The target is a Rieske 2Fe-2S domain-containing protein from Actinomycetota.

Target sequence: MEAAGTFTAVVATAELRPGFLTTHWVEDRELIVATTTDGFHVYDATCPHSDFQLVSGRLPRGCLVECPMHGARFDAATGEVVKGPAKDPLDPIESRVIDGTLEVLVDWI

Starting nanobody, numbered sequentially along the chain: EVQLVESGGGLVQTGDSLRLSCAASGSISSKNRAAWFRQAPGKQRELVARVMPGDILEYADFAKVRFTISRDTAKQTVYLQMSSLRPEDTAVYYCAVERGFRNYWGQGTQVTVSS

Predicted starting complex, target first:
Amino acid sequence: MEAAGTFTAVVATAELRPGFLTTHWVEDRELIVATTTDGFHVYDATCPHSDFQLVSGRLPRGCLVECPMHGARFDAATGEVVKGPAKDPLDPIESRVIDGTLEVLVDWI
Amino acid sequence: EVQLVESGGGLVQTGDSLRLSCAASGSISSKNRAAWFRQAPGKQRELVARVMPGDILEYADFAKVRFTISRDTAKQTVYLQMSSLRPEDTAVYYCAVERGFRNYWGQGTQVTVSS
Repeated sequence: MEAAGTFTAVVATAELRPGFLTTHWVEDRELIVATTTDGFHVYDATCPHSDFQLVSGRLPRGCLVECPMHGARFDAATGEVVKGPAKDPLDPIESRVIDGTLEVLVDWI
Repeated sequence: EVQLVESGGGLVQTGDSLRLSCAASGSISSKNRAAWFRQAPGKQRELVARVMPGDILEYADFAKVRFTISRDTAKQTVYLQMSSLRPEDTAVYYCAVERGFRNYWGQGTQVTVSS
């Protein structure tokens, strides 16, 4: 049985704008927040096609995440591949909003 | 959910070498953490070796000279190369990997070292 992790503060949601991807660090790991009109979608910053770290910028059409290396695209809300060359989805990170702060669940080894 | 399958355990003699493998589909990258732990009867589970983002390696004192952790992102596998095995290395060895800021554990593989 795995012990529950700890929610860790990442960013105030007032700093997040719909249609944008932002990057944030938790200790030695980087994550992305894709902000859409439907909410905040949090993923590992590593592109699943390569080890490239995704960078902040505009979400294409306000709803896609694009890796600049080879143009792979993912649905911002689900992380699923929309356009290759990636074959695996973005890796979601469990998150919540408490008192205007986006937090992520961390349970590392 | 993430599935981990350890293999490579077994009965060996003092002084032998053994390579443990952990297949962890989709969870092995240079940016994630992976580790081997072990648990001997009547003892608490203890770290053997860890690979961290940037390929920073950490070893328990007992493992620093004799064991090597590595990972192969193409094969989605984490390895523990064990050399100069001793009876006190007898334990169930567990692979752990991190994905999405969470850790996941395998079922373990038994290593038994006879004198």

All structures and binding effects here come from computation, not measurement.

## Positions 33 and 103

Following Arg33→Tyr and Asn103→Leu, how does the binder compare with the incumbent, for now the starting design? It is predicted to bind far worse. In the incumbent, CDR1's Arg33 forms a salt bridge with target Asp28, and CDR3's Asn103 shares a backbone hydrogen bond with target Asp107. Both touch the target's last residues, Trp108 and Ile109. The mutant cannot be placed reliably, so lost charge and altered shape both remain suspects.

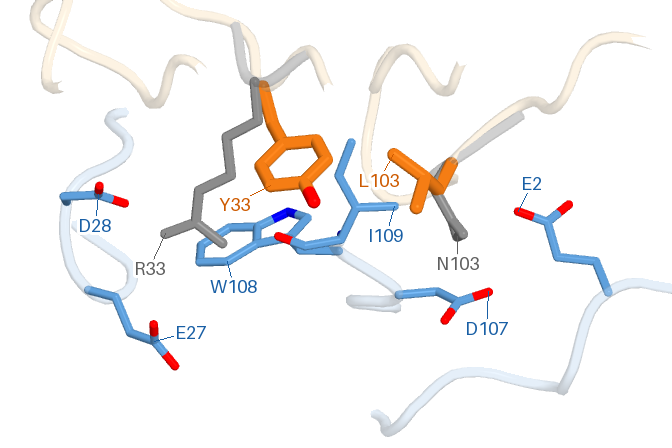
Arg33→Tyr and Asn103→Leu overlaid on the incumbent's pose near target Asp28, Asp107 and Ile109, with old side chains gray, new ones orange and target residues blue. Each close-up shows one of several predicted models, with close polar atoms joined by dashes; the discussion ignores those that don't recur across predictions.

## Positions 102 and 103

What do Arg102→Val and Asn103→Ala do to affinity? They raise it, by prediction. Val102 gives up a salt bridge with target Glu94 but lies against target Leu105 and Asp107, while Ala103 keeps the backbone bond. In CDR1, Lys31 gains a hydrogen bond to target Ser50's backbone, and Arg33 trades target Asp28 for Arg29. Smaller side chains may seat CDR3 better along the target's last strand. Both replacements carry forward into the new incumbent.

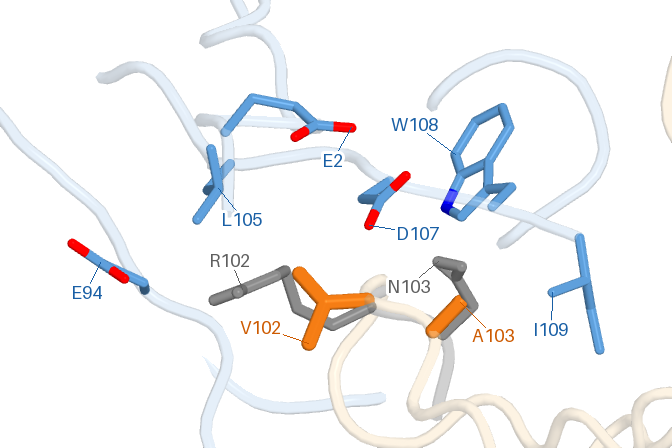
Arg102→Val and Asn103→Ala beside target Glu94, Leu105, Asp107 and Ile109.

## Positions 33 and 100

With Arg33→Lys and Gly100→Asp, would the binder hold the target more firmly? No, far less firmly in the prediction, with no dependable binding mode. Lysine keeps Arg33's charge but may not reproduce its contacts with target Arg29 and Ile109. CDR3's Gly100 only grazes target Asp91, Pro92, Ile93 and Leu105, and aspartate there could bring both crowding and repulsion.

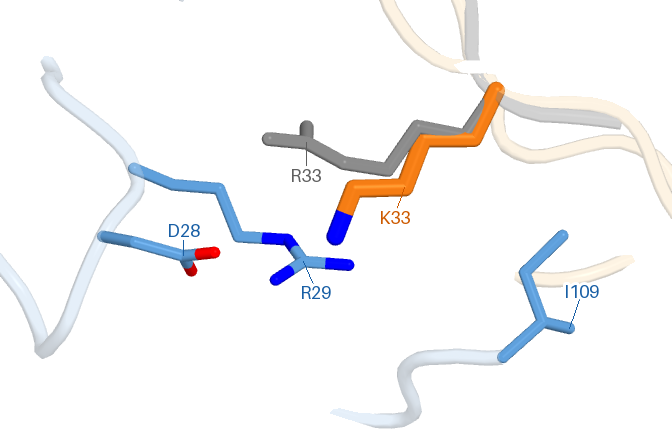
Arg33→Lys overlaid on the incumbent's pose near target Asp28, Arg29 and Ile109.

## Positions 31 and 103

After Lys31→Asn and Ala103→Trp, how does binding compare with the incumbent's? It is computed to be much worse, and the complex is uncertain. The binder's Lys31 lies along the target loop from Thr46 to Asp51, hydrogen-bonding to the backbone of Pro48 and Ser50. Asparagine lacks its reach and charge, and tryptophan may be too bulky beside target Ile109.

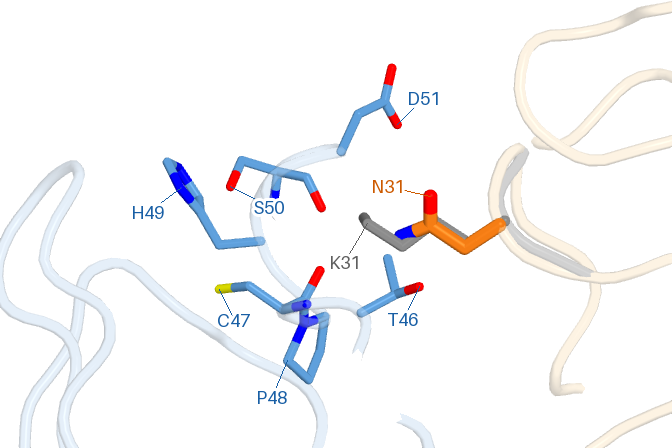
Lys31→Asn overlaid on the incumbent's pose near target Thr46, Pro48, Ser50 and Asp51.

## Positions 97 and 99

What effect do Val97→Tyr and Arg99→Asn have on affinity? They lower predicted affinity sharply, leaving no trustworthy pose. Neutral asparagine cannot replace the salt bridge from CDR3's Arg99 to target Asp91. The binder's Val97 only brushes target Ile109, so a ring there might disturb the base of the loop.

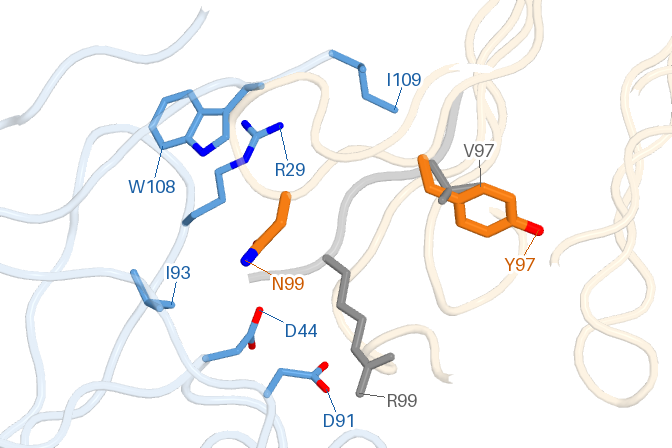
Val97→Tyr and Arg99→Asn overlaid on the incumbent's pose near target Arg29, Asp91 and Ile109.

## Positions 99 and 100

Would Arg99→Asn with Gly100→Ala give a firmer hold? No, a far looser one is expected, and the mutant finds no convincing placement. Again the bridge to target Asp91 is impossible. Alanine adds only a methyl group, but glycine allows backbone angles that other residues resist, which CDR3 may need.

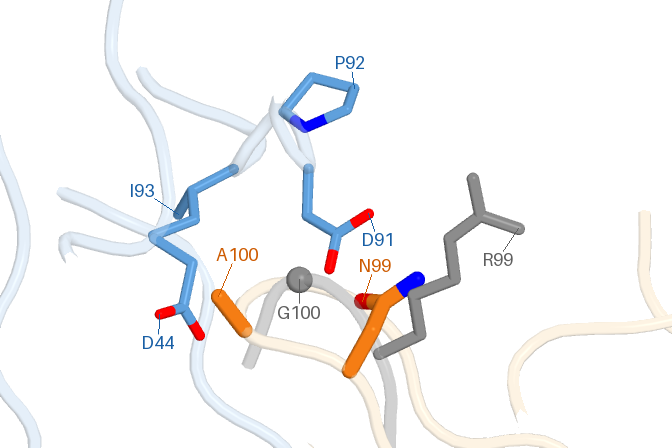
Arg99→Asn and Gly100→Ala overlaid on the incumbent's pose near target Asp91, Pro92 and Ile93.

## Positions 100 and 101

Following Gly100→Val and Phe101→Tyr, how does the binder fare against the incumbent? It is predicted to bind far worse, in no clear orientation. CDR3's Phe101 nestles among target Val26, Arg29, Leu31, Ile93 and Trp108, and its backbone bonds to target Asp107 and Trp108. A hydroxyl may suit that largely hydrophobic pocket poorly, while branched valine could strain the neighbouring turn.

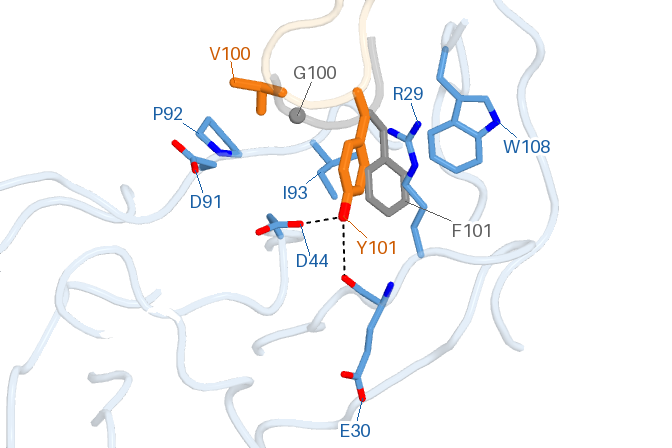
Gly100→Val and Phe101→Tyr near target Arg29, Asp91, Ile93 and Trp108.

## Positions 34 and 101

What do Ala34→Gly and Phe101→Leu do to affinity? Computed affinity falls steeply. Leu101 keeps the backbone bond to target Asp107 and touches target Arg29, Ile93 and Val106, but loses Val26, Leu31 and Trp108. The binder's Lys31 also leaves target Ser50. CDR1's Gly34, like the alanine, hardly meets target Ile109. An underfilled pocket is the likelier cause, though glycine could also loosen the fold.

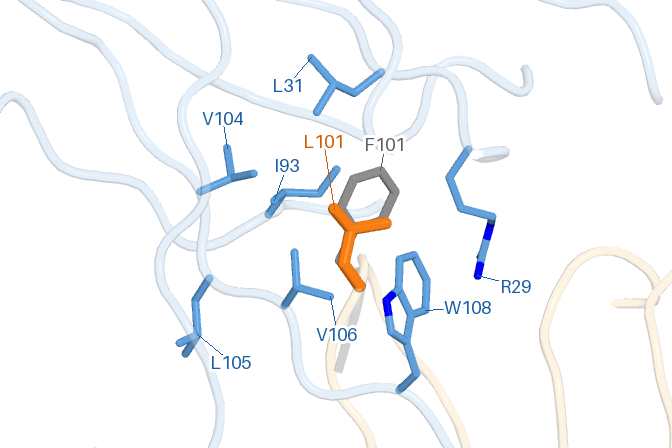
Phe101→Leu among target Arg29, Leu31, Ile93, Val106 and Trp108.

## Positions 31 and 103

Given Lys31→Glu and Ala103→Leu, would the binder hold on more firmly? No, it is predicted to hold much less firmly, and its position is unresolved. Glutamate puts negative charge near target Asp51 and the backbone carbonyls that accept lysine's hydrogen bonds. Leucine adds bulk beside target Ile109, and the two effects cannot be separated.

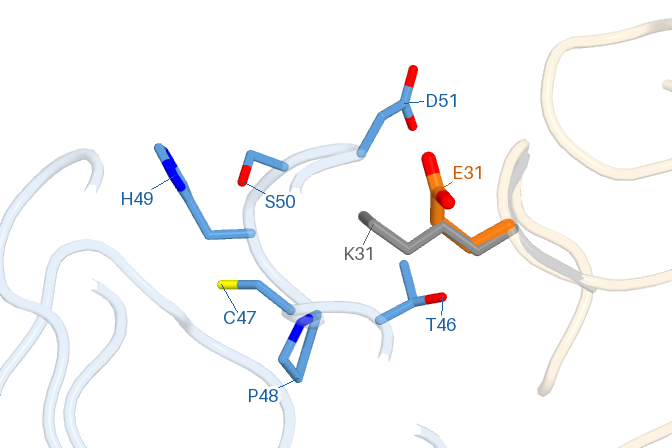
Lys31→Glu overlaid on the incumbent's pose near target Pro48, Ser50 and Asp51.

## Positions 101 and 102

With Phe101→Tyr and Val102→Pro, how does binding compare with the incumbent's? It is expected to be far worse, with no reliable complex. The binder's Val102 rests against target Leu105 and Asp107, between two residues that pair with the target's backbone. Proline's rigid ring could distort that pairing, and tyrosine again brings a hydroxyl to the pocket.

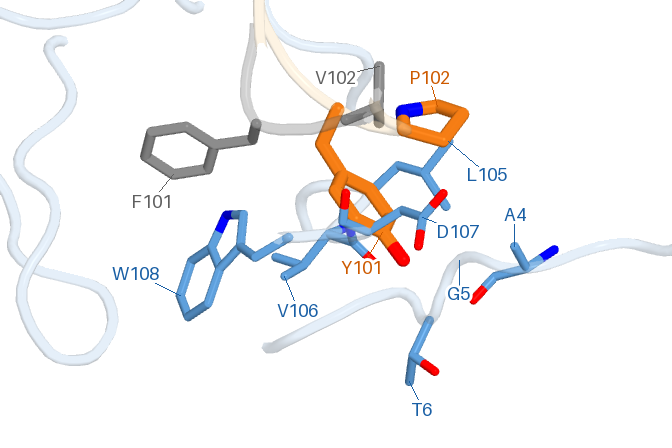
Phe101→Tyr and Val102→Pro overlaid on the incumbent's pose near target Leu105, Asp107 and Trp108.

## Positions 50 and 103

How do Arg50→Ile and Ala103→Asn affect affinity? They lower it greatly in the prediction. CDR2's Arg50 hydrogen-bonds to the backbone of target Ile109, which isoleucine can only touch. The restored Asn103 adds a hydrogen bond to target Asp107's backbone, yet the binder's Arg33 and Ala96 lose target Ile109, and its Glu98 loses target Trp108. The grip on the target's tail seems to slacken.

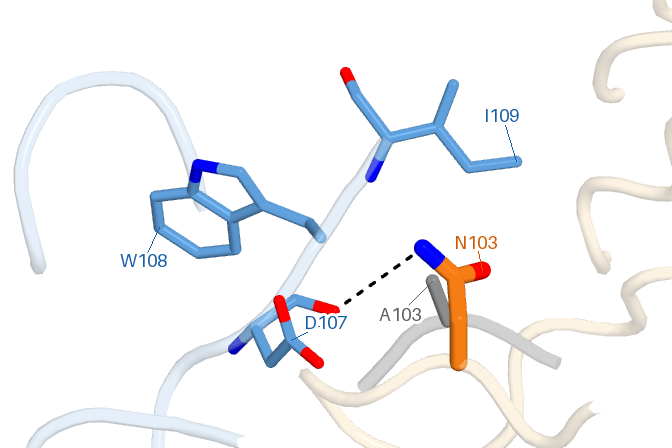
Ala103→Asn beside target Asp107, Trp108 and Ile109.

## Positions 102 and 103

Would Val102→Arg and Ala103→Leu make the hold firmer? No, the modelled hold is less firm. Salt bridges return from Arg102 to target Glu94 and from Arg33 to target Asp28, and Leu103 touches target Asp107, Trp108 and Ile109. However, the binder's Lys31 loses target Ser50 and its Ala96 loses target Ile109. Leucine can evidently be accommodated at 103, but the larger pair may shift the binder enough to outweigh the added contacts.

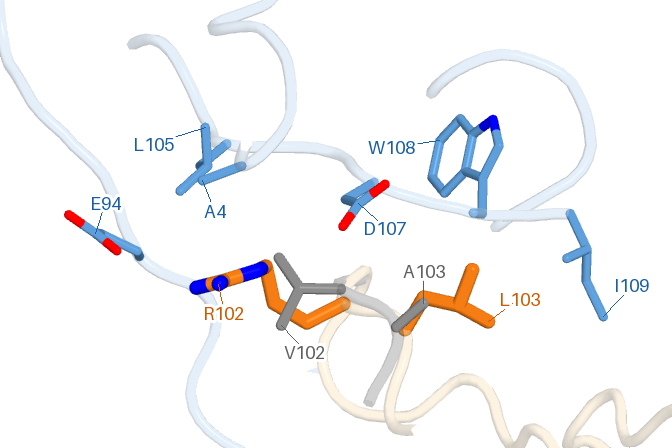
Val102→Arg and Ala103→Leu beside target Glu94, Leu105, Trp108 and Ile109.

## Positions 31 and 98

Following Lys31→His and Glu98→Val, how does the binder compare with the incumbent? It is computed to bind far worse, without a credible pose. CDR3's Glu98 forms a salt bridge with target Arg29, touches target Trp108 and hydrogen-bonds to target Ile109's backbone. Valine's side chain can make neither polar interaction, and histidine, shorter and mostly neutral, probably stands in poorly for lysine.

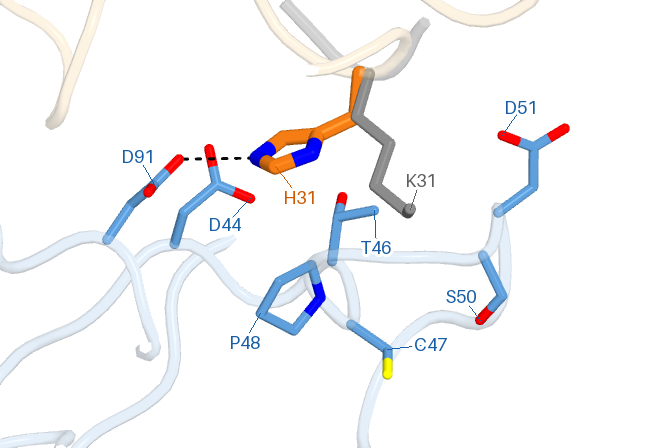
Lys31→His near target Thr46, Pro48, Ser50, Asp51 and Asp91.

## Positions 32 and 99

What do Asn32→His and Arg99→Lys do to affinity? Predicted affinity rises. In CDR1, Asn32 scarcely reaches target Asp91, whereas His32 hydrogen-bonds to it. Lys99 still touches that aspartate, but the salt bridge passes to the binder's Lys31, which leaves target Ser50 and bonds to target Thr46's backbone. The binder's Ser27 also gains a hydrogen bond to target Asp88. This network around the acidic loop plausibly explains the gain, and both replacements enter the new incumbent.

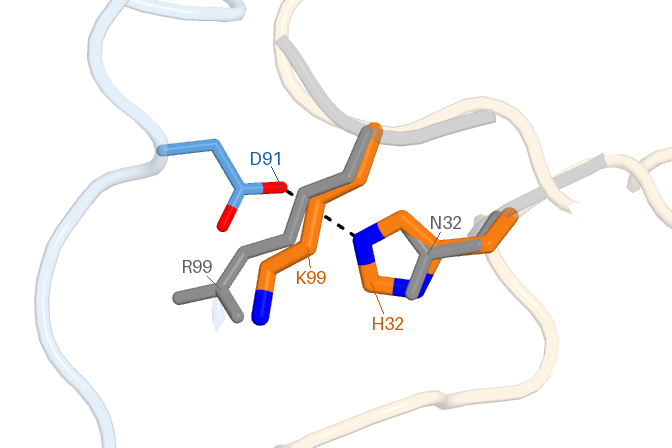
Asn32→His and Arg99→Lys around target Asp91.

## Positions 34 and 98

With Ala34→Asn and Glu98→Arg, would the binder hold the target more firmly? No, far less firmly by computation, and no placement is convincing. Arginine at 98 would swap attraction to target Arg29 for repulsion. The binder's Ala34 makes little contact with the target, so asparagine there might instead upset the nanobody's own packing.

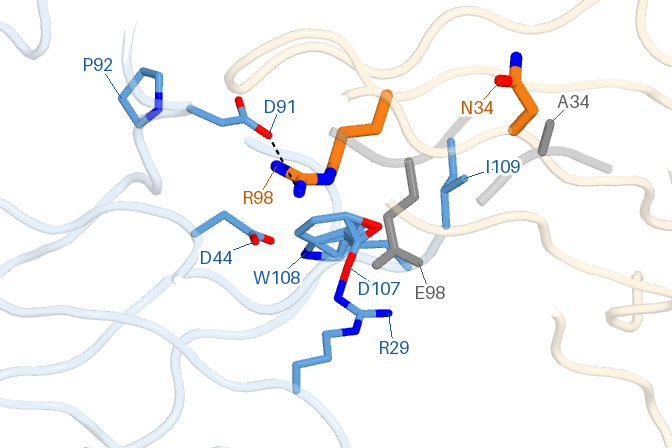
Ala34→Asn and Glu98→Arg overlaid on the incumbent's pose near target Arg29, Trp108 and Ile109.

## Positions 29 and 101

After Ser29→Pro and Phe101→Tyr, how does binding compare with the incumbent's? It is predicted to be worse. Tyr101 does fit the pocket here, adding target Val104 and Val106 but losing the backbone bond to target Trp108. CDR1's Pro29 touches target Asp91, where serine had no lasting contact. The binder's Ser30 takes over target Asp88 from Ser27, and its Lys31 moves from target Thr46 to Ser50 and Asp51. These mixed changes leave the cause unclear.

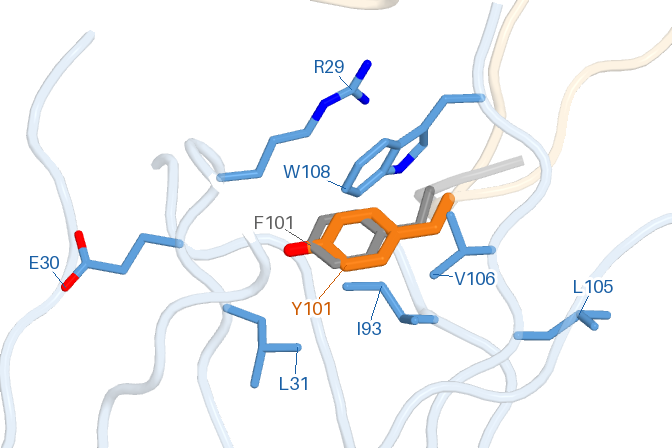
Phe101→Tyr among target Arg29, Leu31, Ile93, Val106 and Trp108.

## Positions 31 and 96

What do Lys31→Leu and Ala96→Met do to affinity? They cut predicted affinity sharply, and the complex cannot be modelled with confidence. Leucine cannot supply lysine's salt bridge to target Asp91 or its hydrogen bond to target Thr46. CDR3's Ala96 already touches target Ile109, so methionine may overcrowd that spot.

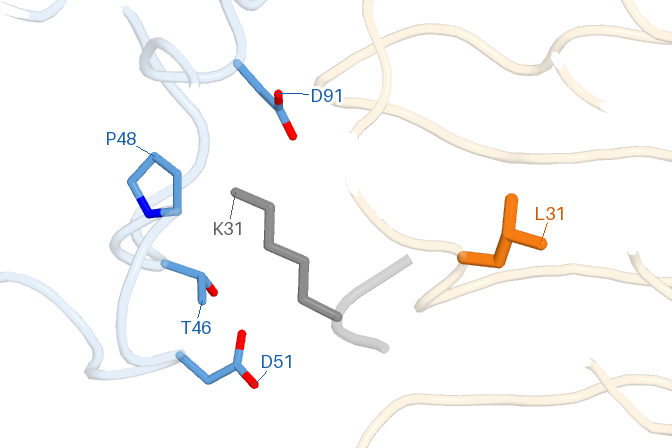
Lys31→Leu overlaid on the incumbent's pose near target Thr46, Pro48, Asp51 and Asp91.

## What the target wants

The best design carries Asn32→His, Arg99→Lys, Arg102→Val and Asn103→Ala. It is predicted to bind far better than the start, with moderate confidence in the modelled interface.

Final sequence: EVQLVESGGGLVQTGDSLRLSCAASGSISSKHRAAWFRQAPGKQRELVARVMPGDILEYADFAKVRFTISRDTAKQTVYLQMSSLRPEDTAVYYCAVEKGFVAYWGQGTQVTVSS

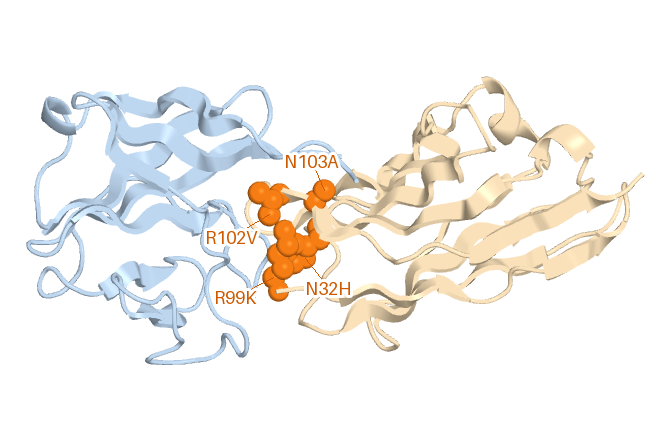
The final complex, with the target pale blue, the binder pale orange and side chains that differ from the start as orange spheres.

Every mutant pairs two replacements, so preferences at single positions are inferences. The predictions favor a CDR3 that pairs its backbone with target Asp107 and sets Phe101 in the pocket of target Val26, Leu31, Ile93 and Trp108. They favor flexible Gly100 before that ring and compact Val102 and Ala103 after it. Around target Ile109, they favor small Ala96, long Arg33 and a hydrogen bond from Arg50.

The predictions also favor complementary polar groups: Glu98 facing target Arg29, Lys31, His32 and Lys99 gathered around target Asp91, and Ser27 reaching target Asp88. The changes they suggest avoiding are removing or reversing the binder's charges at 31, 98 and 99, replacing Gly100 or Phe101, and adding bulk at 96 or 103.